The target is the addiction module toxin RelE from Bacteroidota.

Target sequence: MSYKIETIPVFDKQVKKLSKKHTSFKDDLTELALSLNEVPTQGIPLGNDCYKIRMAITSKGKGKSKGARLITHIYFSGEIIYMLYVFDKSEIENISPKKIKELLSYISR

Starting antibody Fv (H: heavy, L: light, each chain numbered sequentially): VH: EVQLVESGGGLVQPGGSLRLSCAASGFTLSDYDMVWVRQAPGKGLEWVAFIRDDGGSTYYADTMKGRFTISRDNSKNTLYLQMNSLRAEDTAVYYCTRLNNDTIILDVWGQGTLVTVSS VL: DIQMTQSPSSLSASVGDRVTITCSASSSIYQVYWYQQKPGKSPKPWIYRISNLESGVPSRFSGSGSGTDFTLTISSLQPEDFATYYCQHLDEYKITFGQGTKVEIK

Structure prediction before any mutation:
Amino acid sequence: MSYKIETIPVFDKQVKKLSKKHTSFKDDLTELALSLNEVPTQGIPLGNDCYKIRMAITSKGKGKSKGARLITHIYFSGEIIYMLYVFDKSEIENISPKKIKELLSYISR
Amino acid sequence: EVQLVESGGGLVQPGGSLRLSCAASGFTLSDYDMVWVRQAPGKGLEWVAFIRDDGGSTYYADTMKGRFTISRDNSKNTLYLQMNSLRAEDTAVYYCTRLNNDTIILDVWGQGTLVTVSS
Amino acid sequence: DIQMTQSPSSLSASVGDRVTITCSASSSIYQVYWYQQKPGKSPKPWIYRISNLESGVPSRFSGSGSGTDFTLTISSLQPEDFATYYCQHLDEYKITFGQGTKVEIK
């Protein structure tokens, strides 16, 4: 099964920010993205077909618990995984349901 | 080395209250979603309460709403279940358990603590 | 809300038998989890995301299914496999267990 991965501008901005701060971040995200093609619904379900996935930021050397969180939305009928947001757990404790609804509003379908 | 240990169970009268504790060791409690699950004698597993790793988002099975409160104390690395207005049907072994951040299975379980609600 | 119904509620089998336990969801779901529990013990994580064995789970166990119907299969039952098995679903924060299937020695 092969889902197409899409992003939204808010996500891309976060990737740029984190990539400047952490030298491994792009590679770490690429590895996670490859695993999503195999398991689209990985992570903790948040409702609205959204998921929260832990990933290590390898250059931090502190494992997944102190790494990043990726927020996805799965459009099952279209076979698309939307990458909505990514954040460093050490900078943001979690993401609110209100923020998730805001992020979903950027998806045109 | 990862471990959860429940305590605070015992015999209580209907309408009474108990506070269960779950001490975590080998991991930081606030990094995980945590769950209480119960099992009445000779019966199956039943979800009781859920607390997200943000510590503020709590959820309960319908039959426990308004009576039970899940909470945690990060400084003590301890999860709690406050049980009020107890009924005979609340008699069960109560387990605390951890939701794995990667596989999303309930991966670590305590040994359980027995709560008996009887006149 | 999703309800999970296991079948059978109990079964008796001999060592070496192939055993299949089913778990039916009241509507279509994407992920199912399995737990093994022996008398007087806490449940053990067994199979995650339908078909992935937890560390230490013997390869004679397998999980499969999609939509509403999911199975746990033991290809050749061993003495240590006599236990109760529970399926489970997570919907956001709502955790639903099947009622359990007790596997007993014949």

Every structure and every effect on binding described here is a computational prediction, not a measurement.

Q: Which direction does binding move with H:I104R?

A: Sharply downward, in the prediction. In the starting design, which is the first template, H:I104 of CDR-H3 lies against target G43 and I44. With arginine there, the antibody cannot be reliably placed on the target, probably because a long, charged side chain suits this nonpolar spot poorly. The template keeps its isoleucine.

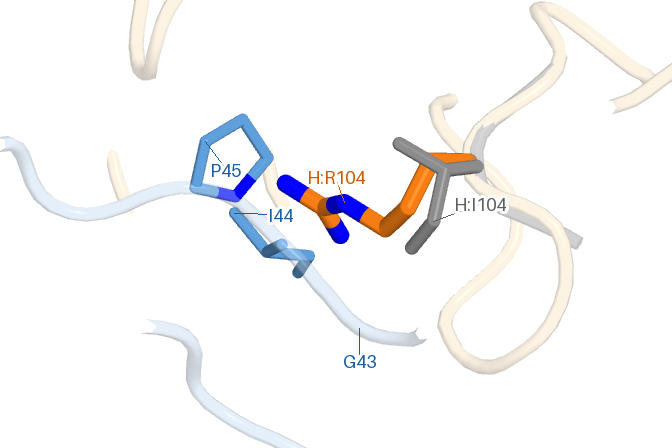
H:I104R laid onto the template's pose beside target G43, I44 and P45, with the old side chain gray, the new one orange and the target's residues blue. Dashes in these pictures mark polar contacts in a single prediction; only those that persist from model to model count as bonds in the text.

Q: How should the L:L90F variant be ranked against the template in binding the target?

A: Far above it in predicted binding. In CDR-L3, leucine touches only target P45, whereas phenylalanine covers both I44 and P45. The pose also shifts: H:D33 and H:D53 gain salt bridges to target R54, H:D53 loses one to target K52, and H:R52 comes near that same lysine. A nonpolar side chain with longer reach probably suits this patch better, though the rearrangement may contribute. This variant becomes the template.

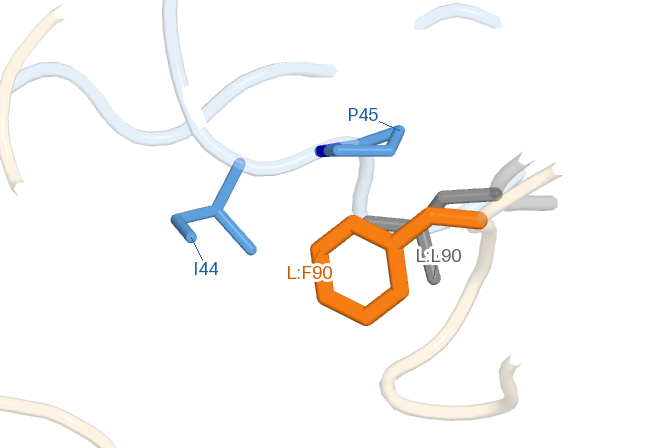
L:L90F beside target I44 and P45.

Q: Does L:E92Q strengthen or weaken the complex with the target?

A: It is predicted to weaken it greatly. This CDR-L3 position keeps its backbone hydrogen bond with target P45 and its contact with G47, and adds L46, so the local contacts do not explain the drop. The cost may lie elsewhere: H:D54 loses a salt bridge to target K52, H:I104 leaves I44, and L:D91 leaves P45. The glutamate stays.

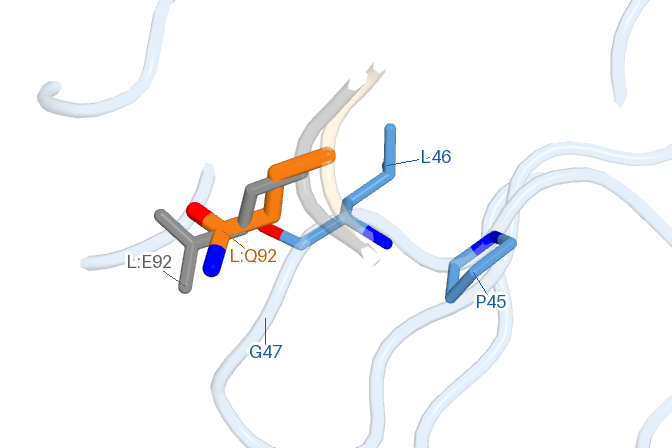
L:E92Q beside target P45, L46 and G47.

Q: Which way does binding move with L:Y30R?

A: Upward, as modelled. The CDR-L1 tyrosine rests against target F76. Arginine preserves that contact and adds a salt bridge to target D49, and its pairing of a long aliphatic stem with a positive tip plausibly lets it serve both neighbours. Elsewhere, H:D31 gains a backbone hydrogen bond to target R54, while H:D54 loses its bridge to K52. L:Y30R joins L:L90F in the template.

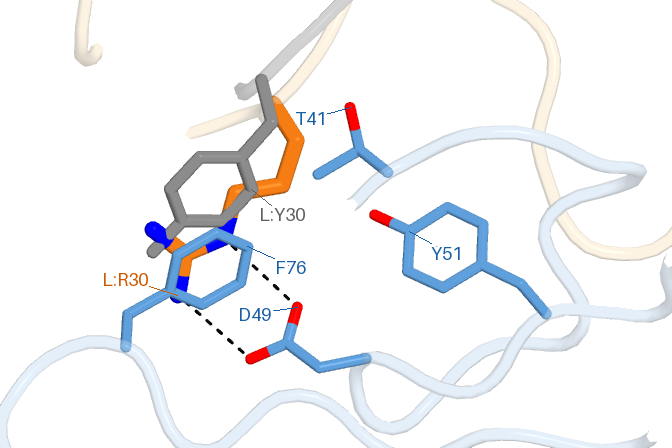
L:Y30R among target T41, D49, Y51 and F76.

Q: Where does the H:G55S variant rank against the template?

A: About level in predicted binding. The CDR-H2 glycine has no consistent contact with the target, and serine only grazes target E93. A small side chain at this edge seems to add little and disturb little. The edit is not carried forward.

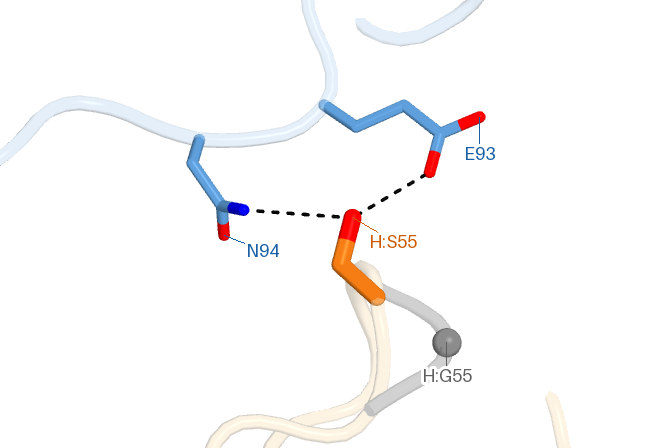
H:G55S near target E93 and N94.

Q: Does H:N101T + L:D91F strengthen or weaken the complex?

A: It weakens the predicted complex greatly. H:N101 in CDR-H3 both touches target R54 and hydrogen bonds to it, while threonine only touches it. L:D91 in CDR-L3 hydrogen bonds to the backbone of target G47, while phenylalanine merely lies against that residue. Losing these polar interactions may be the cause, but the two edits cannot be judged separately. Neither is kept.

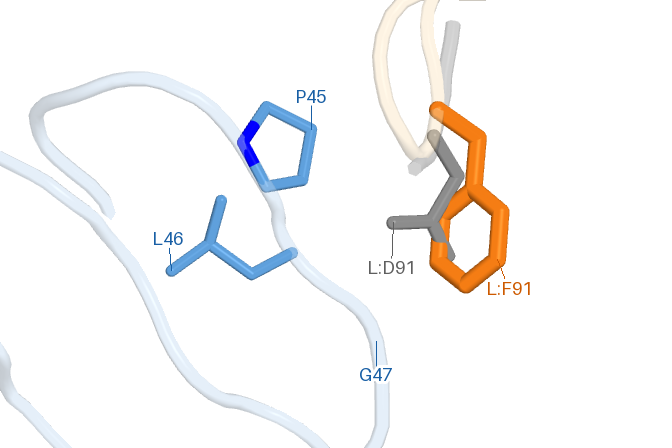
L:D91F beside target P45, L46 and G47.

Q: Which direction does binding move with H:D53W + L:Y93I?

A: Steeply downward, by computation. In the template, H:D53 of CDR-H2 forms salt bridges with target R54, R69 and K89. L:Y93 of CDR-L3 sits against target I44 and L46 and hydrogen bonds to K52. The variant has no dependable pose. Tryptophan puts neutral bulk where an acid faced a basic cluster, and isoleucine lacks tyrosine's ring and hydroxyl, so either could be responsible. Both are dropped.

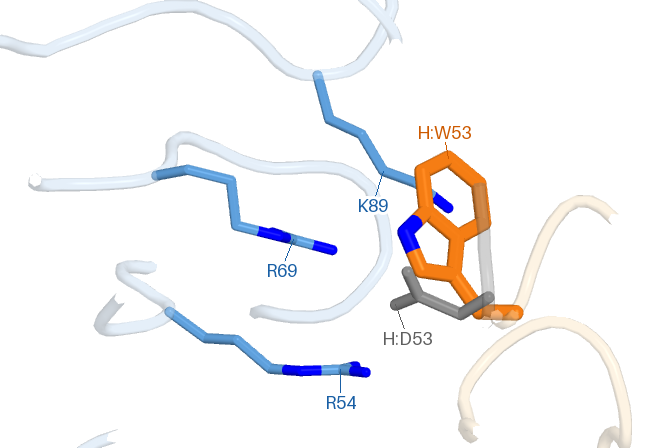
H:D53W laid onto the template's pose, with target R54, R69 and K89.

Q: How should the L:E92K variant be ranked against the template?

A: Far below it in predicted binding. The glutamate lies along target L46 and G47, its backbone bonded to that of P45. With lysine, no trustworthy arrangement emerges. Together with L:E92Q, this suggests that the negative charge matters, although no salt bridge is seen to account for it. The template is unchanged.

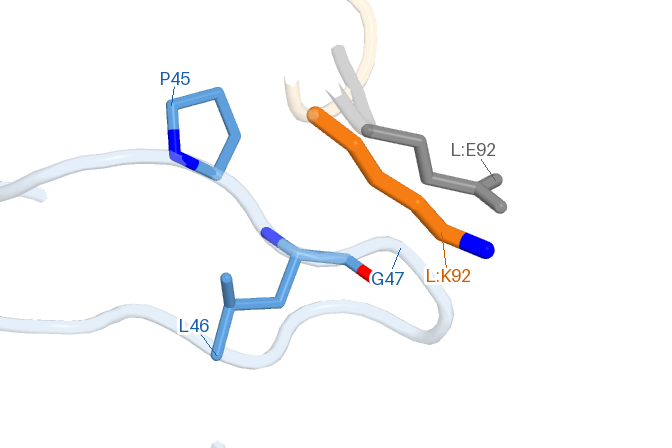
L:E92K laid onto the template's pose, with target P45, L46 and G47.

Q: Does H:D53P strengthen or weaken the complex?

A: It is expected to weaken it severely. The aspartate's salt bridges to target R54, R69 and K89 disappear, as does its backbone hydrogen bond to K89. The antibody adopts a different pose, with proline against target P97. Proline has neither a charge nor a backbone NH, and it restricts the loop, so it probably removes an anchor for the heavy chain. H:D53 stays.

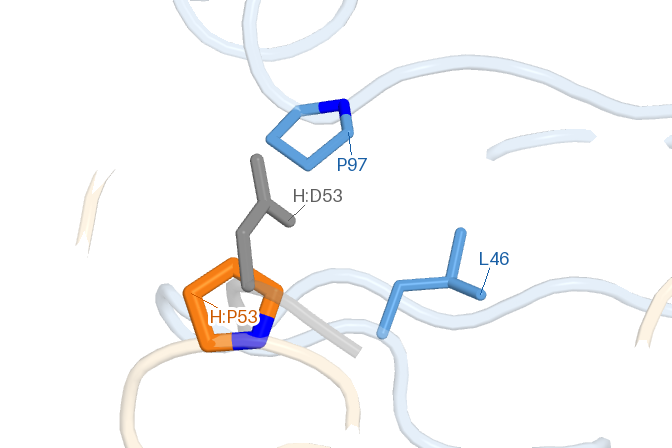
H:D53P with the template laid onto the variant's pose, showing target L46 and P97.

Q: Which way does binding move with H:D54K + L:Y93I?

A: Far downward, in the prediction. H:D54 of CDR-H2 rests against target E93, while L:Y93 touches target I44 and L46 and hydrogen bonds to K52. After the edits, the antibody's placement is too uncertain to assign contacts. Lysine might suit target E93, but it also brings positive charge into a loop facing several basic residues. Both variants containing L:Y93I fare badly, which casts suspicion on that edit without isolating it. Neither edit is kept.

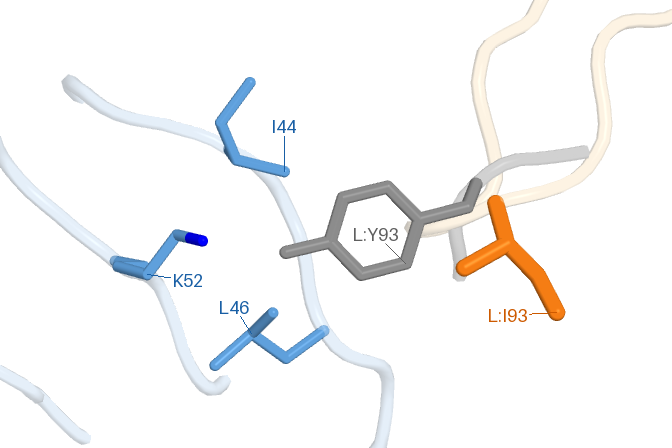
L:Y93I laid onto the template's pose, with target I44, L46 and K52.

Q: Where does the L:R30N variant rank against the template?

A: Below it in predicted binding. Asparagine still contacts target F76, but the salt bridge to target D49 becomes a hydrogen bond. A neutral amide appears to be an incomplete substitute for a positive charge beside this acid. The template retains arginine.

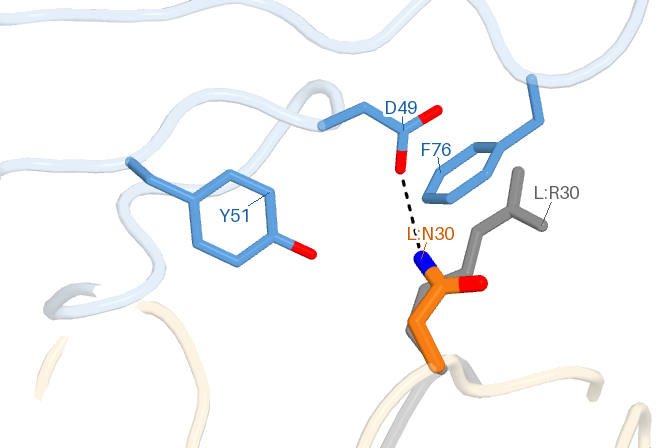
L:R30N beside target D49, Y51 and F76.

Q: Does L:F90Y strengthen or weaken the complex with the target?

A: It weakens it greatly, as modelled. Phenylalanine lies against target I44 and P45, whereas the tyrosine variant finds no reliable binding arrangement. The only chemical difference is a hydroxyl at the tip of the ring, which may lack either room or a hydrogen bonding partner in this nonpolar setting. Phenylalanine stays.

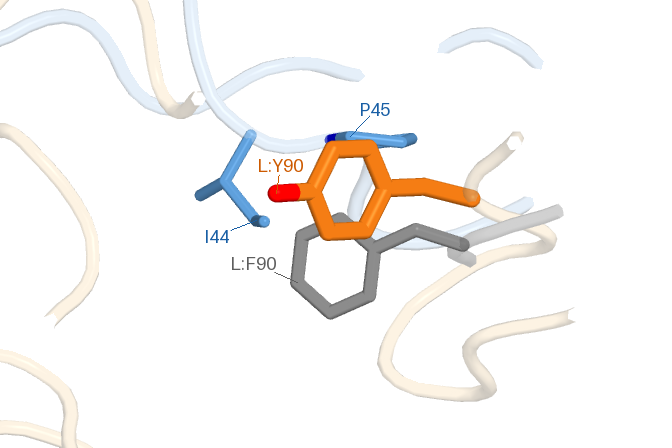
L:F90Y beside target I44 and P45.

Q: Which direction does binding move with H:R52L + L:D91T?

A: Upward, by computation. H:R52 of CDR-H2 touches target N94 and hydrogen bonds to it, but also holds a positive charge close to target K52. Leucine keeps the contact with N94 while shedding both the hydrogen bond and the charge. In the light chain, threonine preserves aspartate's hydrogen bond to the backbone of target G47. Elsewhere, H:D54 gains a salt bridge to target K89 while nearing the like charge of E93, and H:L99 replaces H:I104 against target I44. Relief of repulsion at target K52 is a plausible reason, but neither edit is tested alone. Both enter the template.

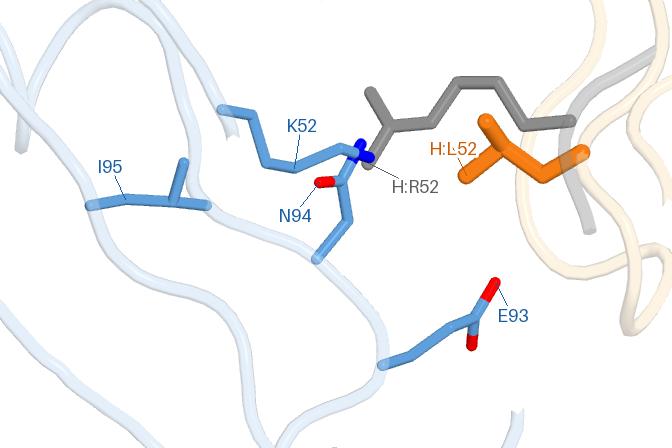
H:R52L among target K52, E93, N94 and I95.

Q: How should the L:F90M variant be ranked against the template?

A: Roughly level in predicted binding. Where phenylalanine covers target I44 and P45, methionine only brushes P45, so the contacts do not explain why the variant holds up. An aromatic ring seems not to be essential in this template, and another long, nonpolar side chain may serve. The template keeps phenylalanine.

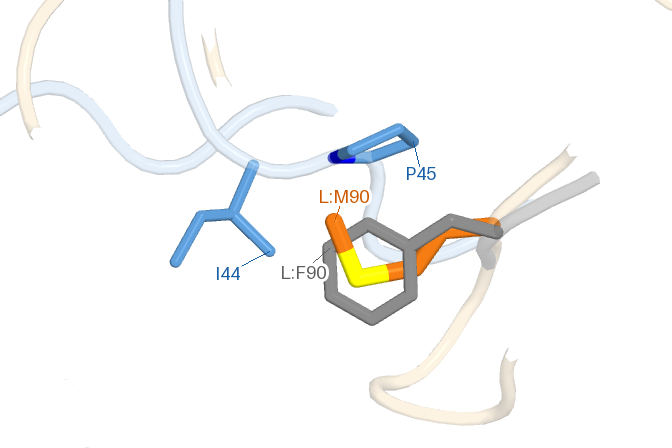
L:F90M beside target I44 and P45.

Q: Does H:Y59S + L:E92S strengthen or weaken the complex?

A: It is predicted to weaken it severely. H:Y59 of CDR-H2 makes only a glancing contact with target N94, which serine loses. L:S92 keeps the backbone hydrogen bond with target P45, but trades glutamate's packing along L46 and G47 for a hydrogen bond to the L46 backbone. The result agrees with the other replacements of L:E92, though H:Y59S may share the cost. Both edits are dropped.

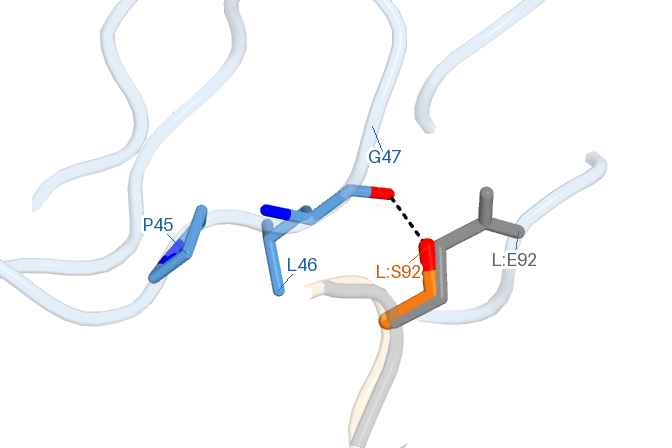
L:E92S beside target P45, L46 and G47.

Q: Which way does binding move with L:I29V + L:R30Y?

A: Downward, as modelled. Neither L:I29 nor its valine replacement touches the target consistently. Restoring the starting tyrosine next door keeps the contact with target F76 but gives up the salt bridge to D49. That loss is the likelier cause, given L:Y30R and L:R30N, although valine could affect the loop indirectly. The template is unchanged.

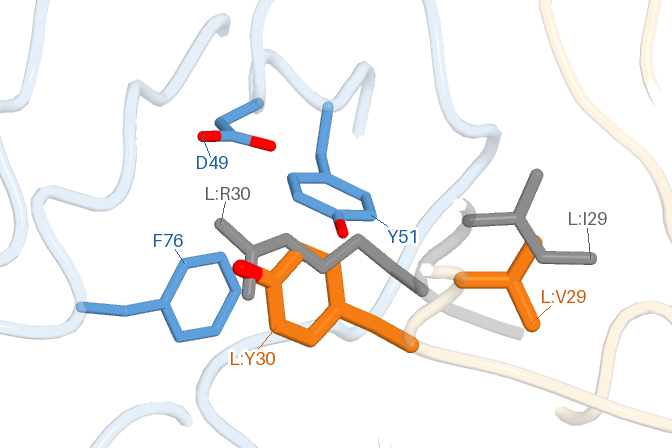
L:I29V + L:R30Y near target D49, Y51 and F76.

Q: Where does the H:N101I + L:R49F variant rank against the template?

A: Below it in predicted binding. Isoleucine lies against target R54 and K64, but cannot make asparagine's hydrogen bond to R54. In CDR-L2, arginine only skims target V39 and T41, while phenylalanine settles against V39 and Q42. The added nonpolar contact may not repay the lost hydrogen bond, which H:N101T also gives up, but the paired edits leave the cause open. Neither is carried forward.

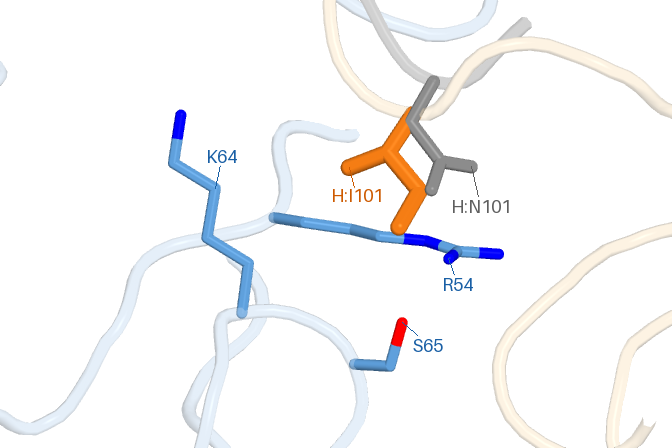
H:N101I beside target R54, K64 and S65.

Q: Does L:Y93A strengthen or weaken the complex with the target?

A: It weakens the computed complex greatly. In this template, tyrosine rests on target I44 and L46 and hydrogen bonds to K52 and N94. Alanine keeps L46 and makes a backbone hydrogen bond with target P45, but loses the rest. The pose shifts, with H:D53 losing its salt bridge to target K89 and H:D33 gaining one to K52. Tyrosine probably ties the nonpolar patch to its polar neighbours in a way a methyl group cannot. It stays in the template.

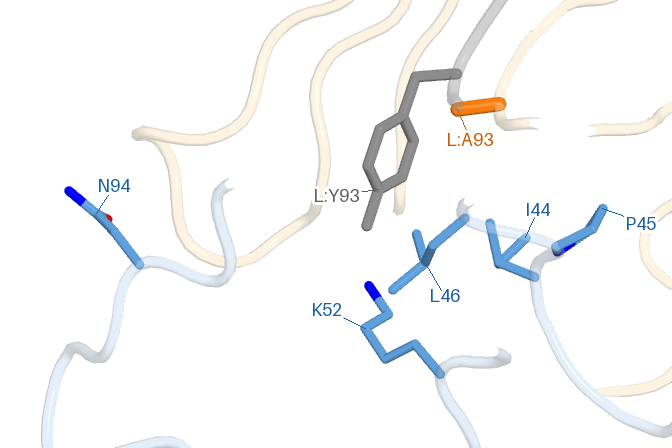
L:Y93A among target I44, P45, L46, K52 and N94.

The best design overall is H:R52L + L:Y30R + L:L90F + L:D91T. Its predicted binding is far better than that of the start, and its interface is modelled with confidence.

Final sequence: VH: EVQLVESGGGLVQPGGSLRLSCAASGFTLSDYDMVWVRQAPGKGLEWVAFILDDGGSTYYADTMKGRFTISRDNSKNTLYLQMNSLRAEDTAVYYCTRLNNDTIILDVWGQGTLVTVSS VL: DIQMTQSPSSLSASVGDRVTITCSASSSIRQVYWYQQKPGKSPKPWIYRISNLESGVPSRFSGSGSGTDFTLTISSLQPEDFATYYCQHFTEYKITFGQGTKVEIK

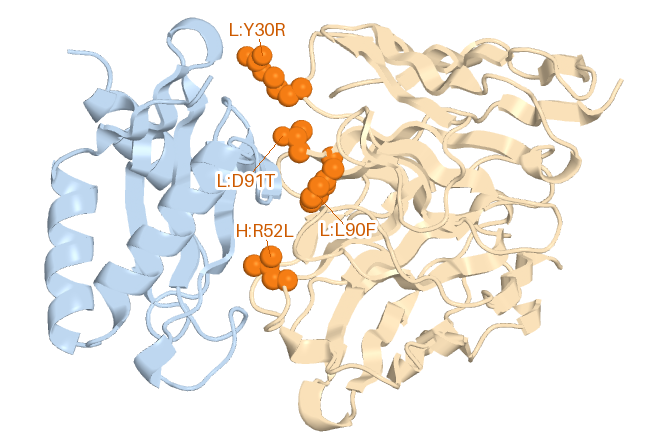
The whole final complex, with the target pale blue, the antibody pale orange and the side chains that differ from the start as orange spheres.

The predictions favor a binder that lays CDR-L3 along target I44 to G47. Light position 90 does best with phenylalanine, or about equally with methionine, while leucine and tyrosine fare far worse. L:Y93 supplies both a ring and a hydroxyl, and L:E92 is preferred over each replacement tried, for reasons the contacts leave unclear. At light position 91, a small polar side chain keeps a hydrogen bond to the backbone of target G47. In CDR-L1, L:R30 pairs with target D49 while touching F76, and outranks both tyrosine and asparagine.

In the heavy chain, the predictions favor acids facing target R54, R69 and K89, centred on H:D53 with H:D33 and H:D54 alongside. Neutral H:L52 near target K52 and hydrogen bonding H:N101 beside target R54 also appear suitable, though that evidence comes only from paired edits. The changes to avoid are a positive charge in place of H:I104 or L:E92, a hydroxyl on the L:F90 ring, loss of the H:D53 acid, and truncation of L:Y93.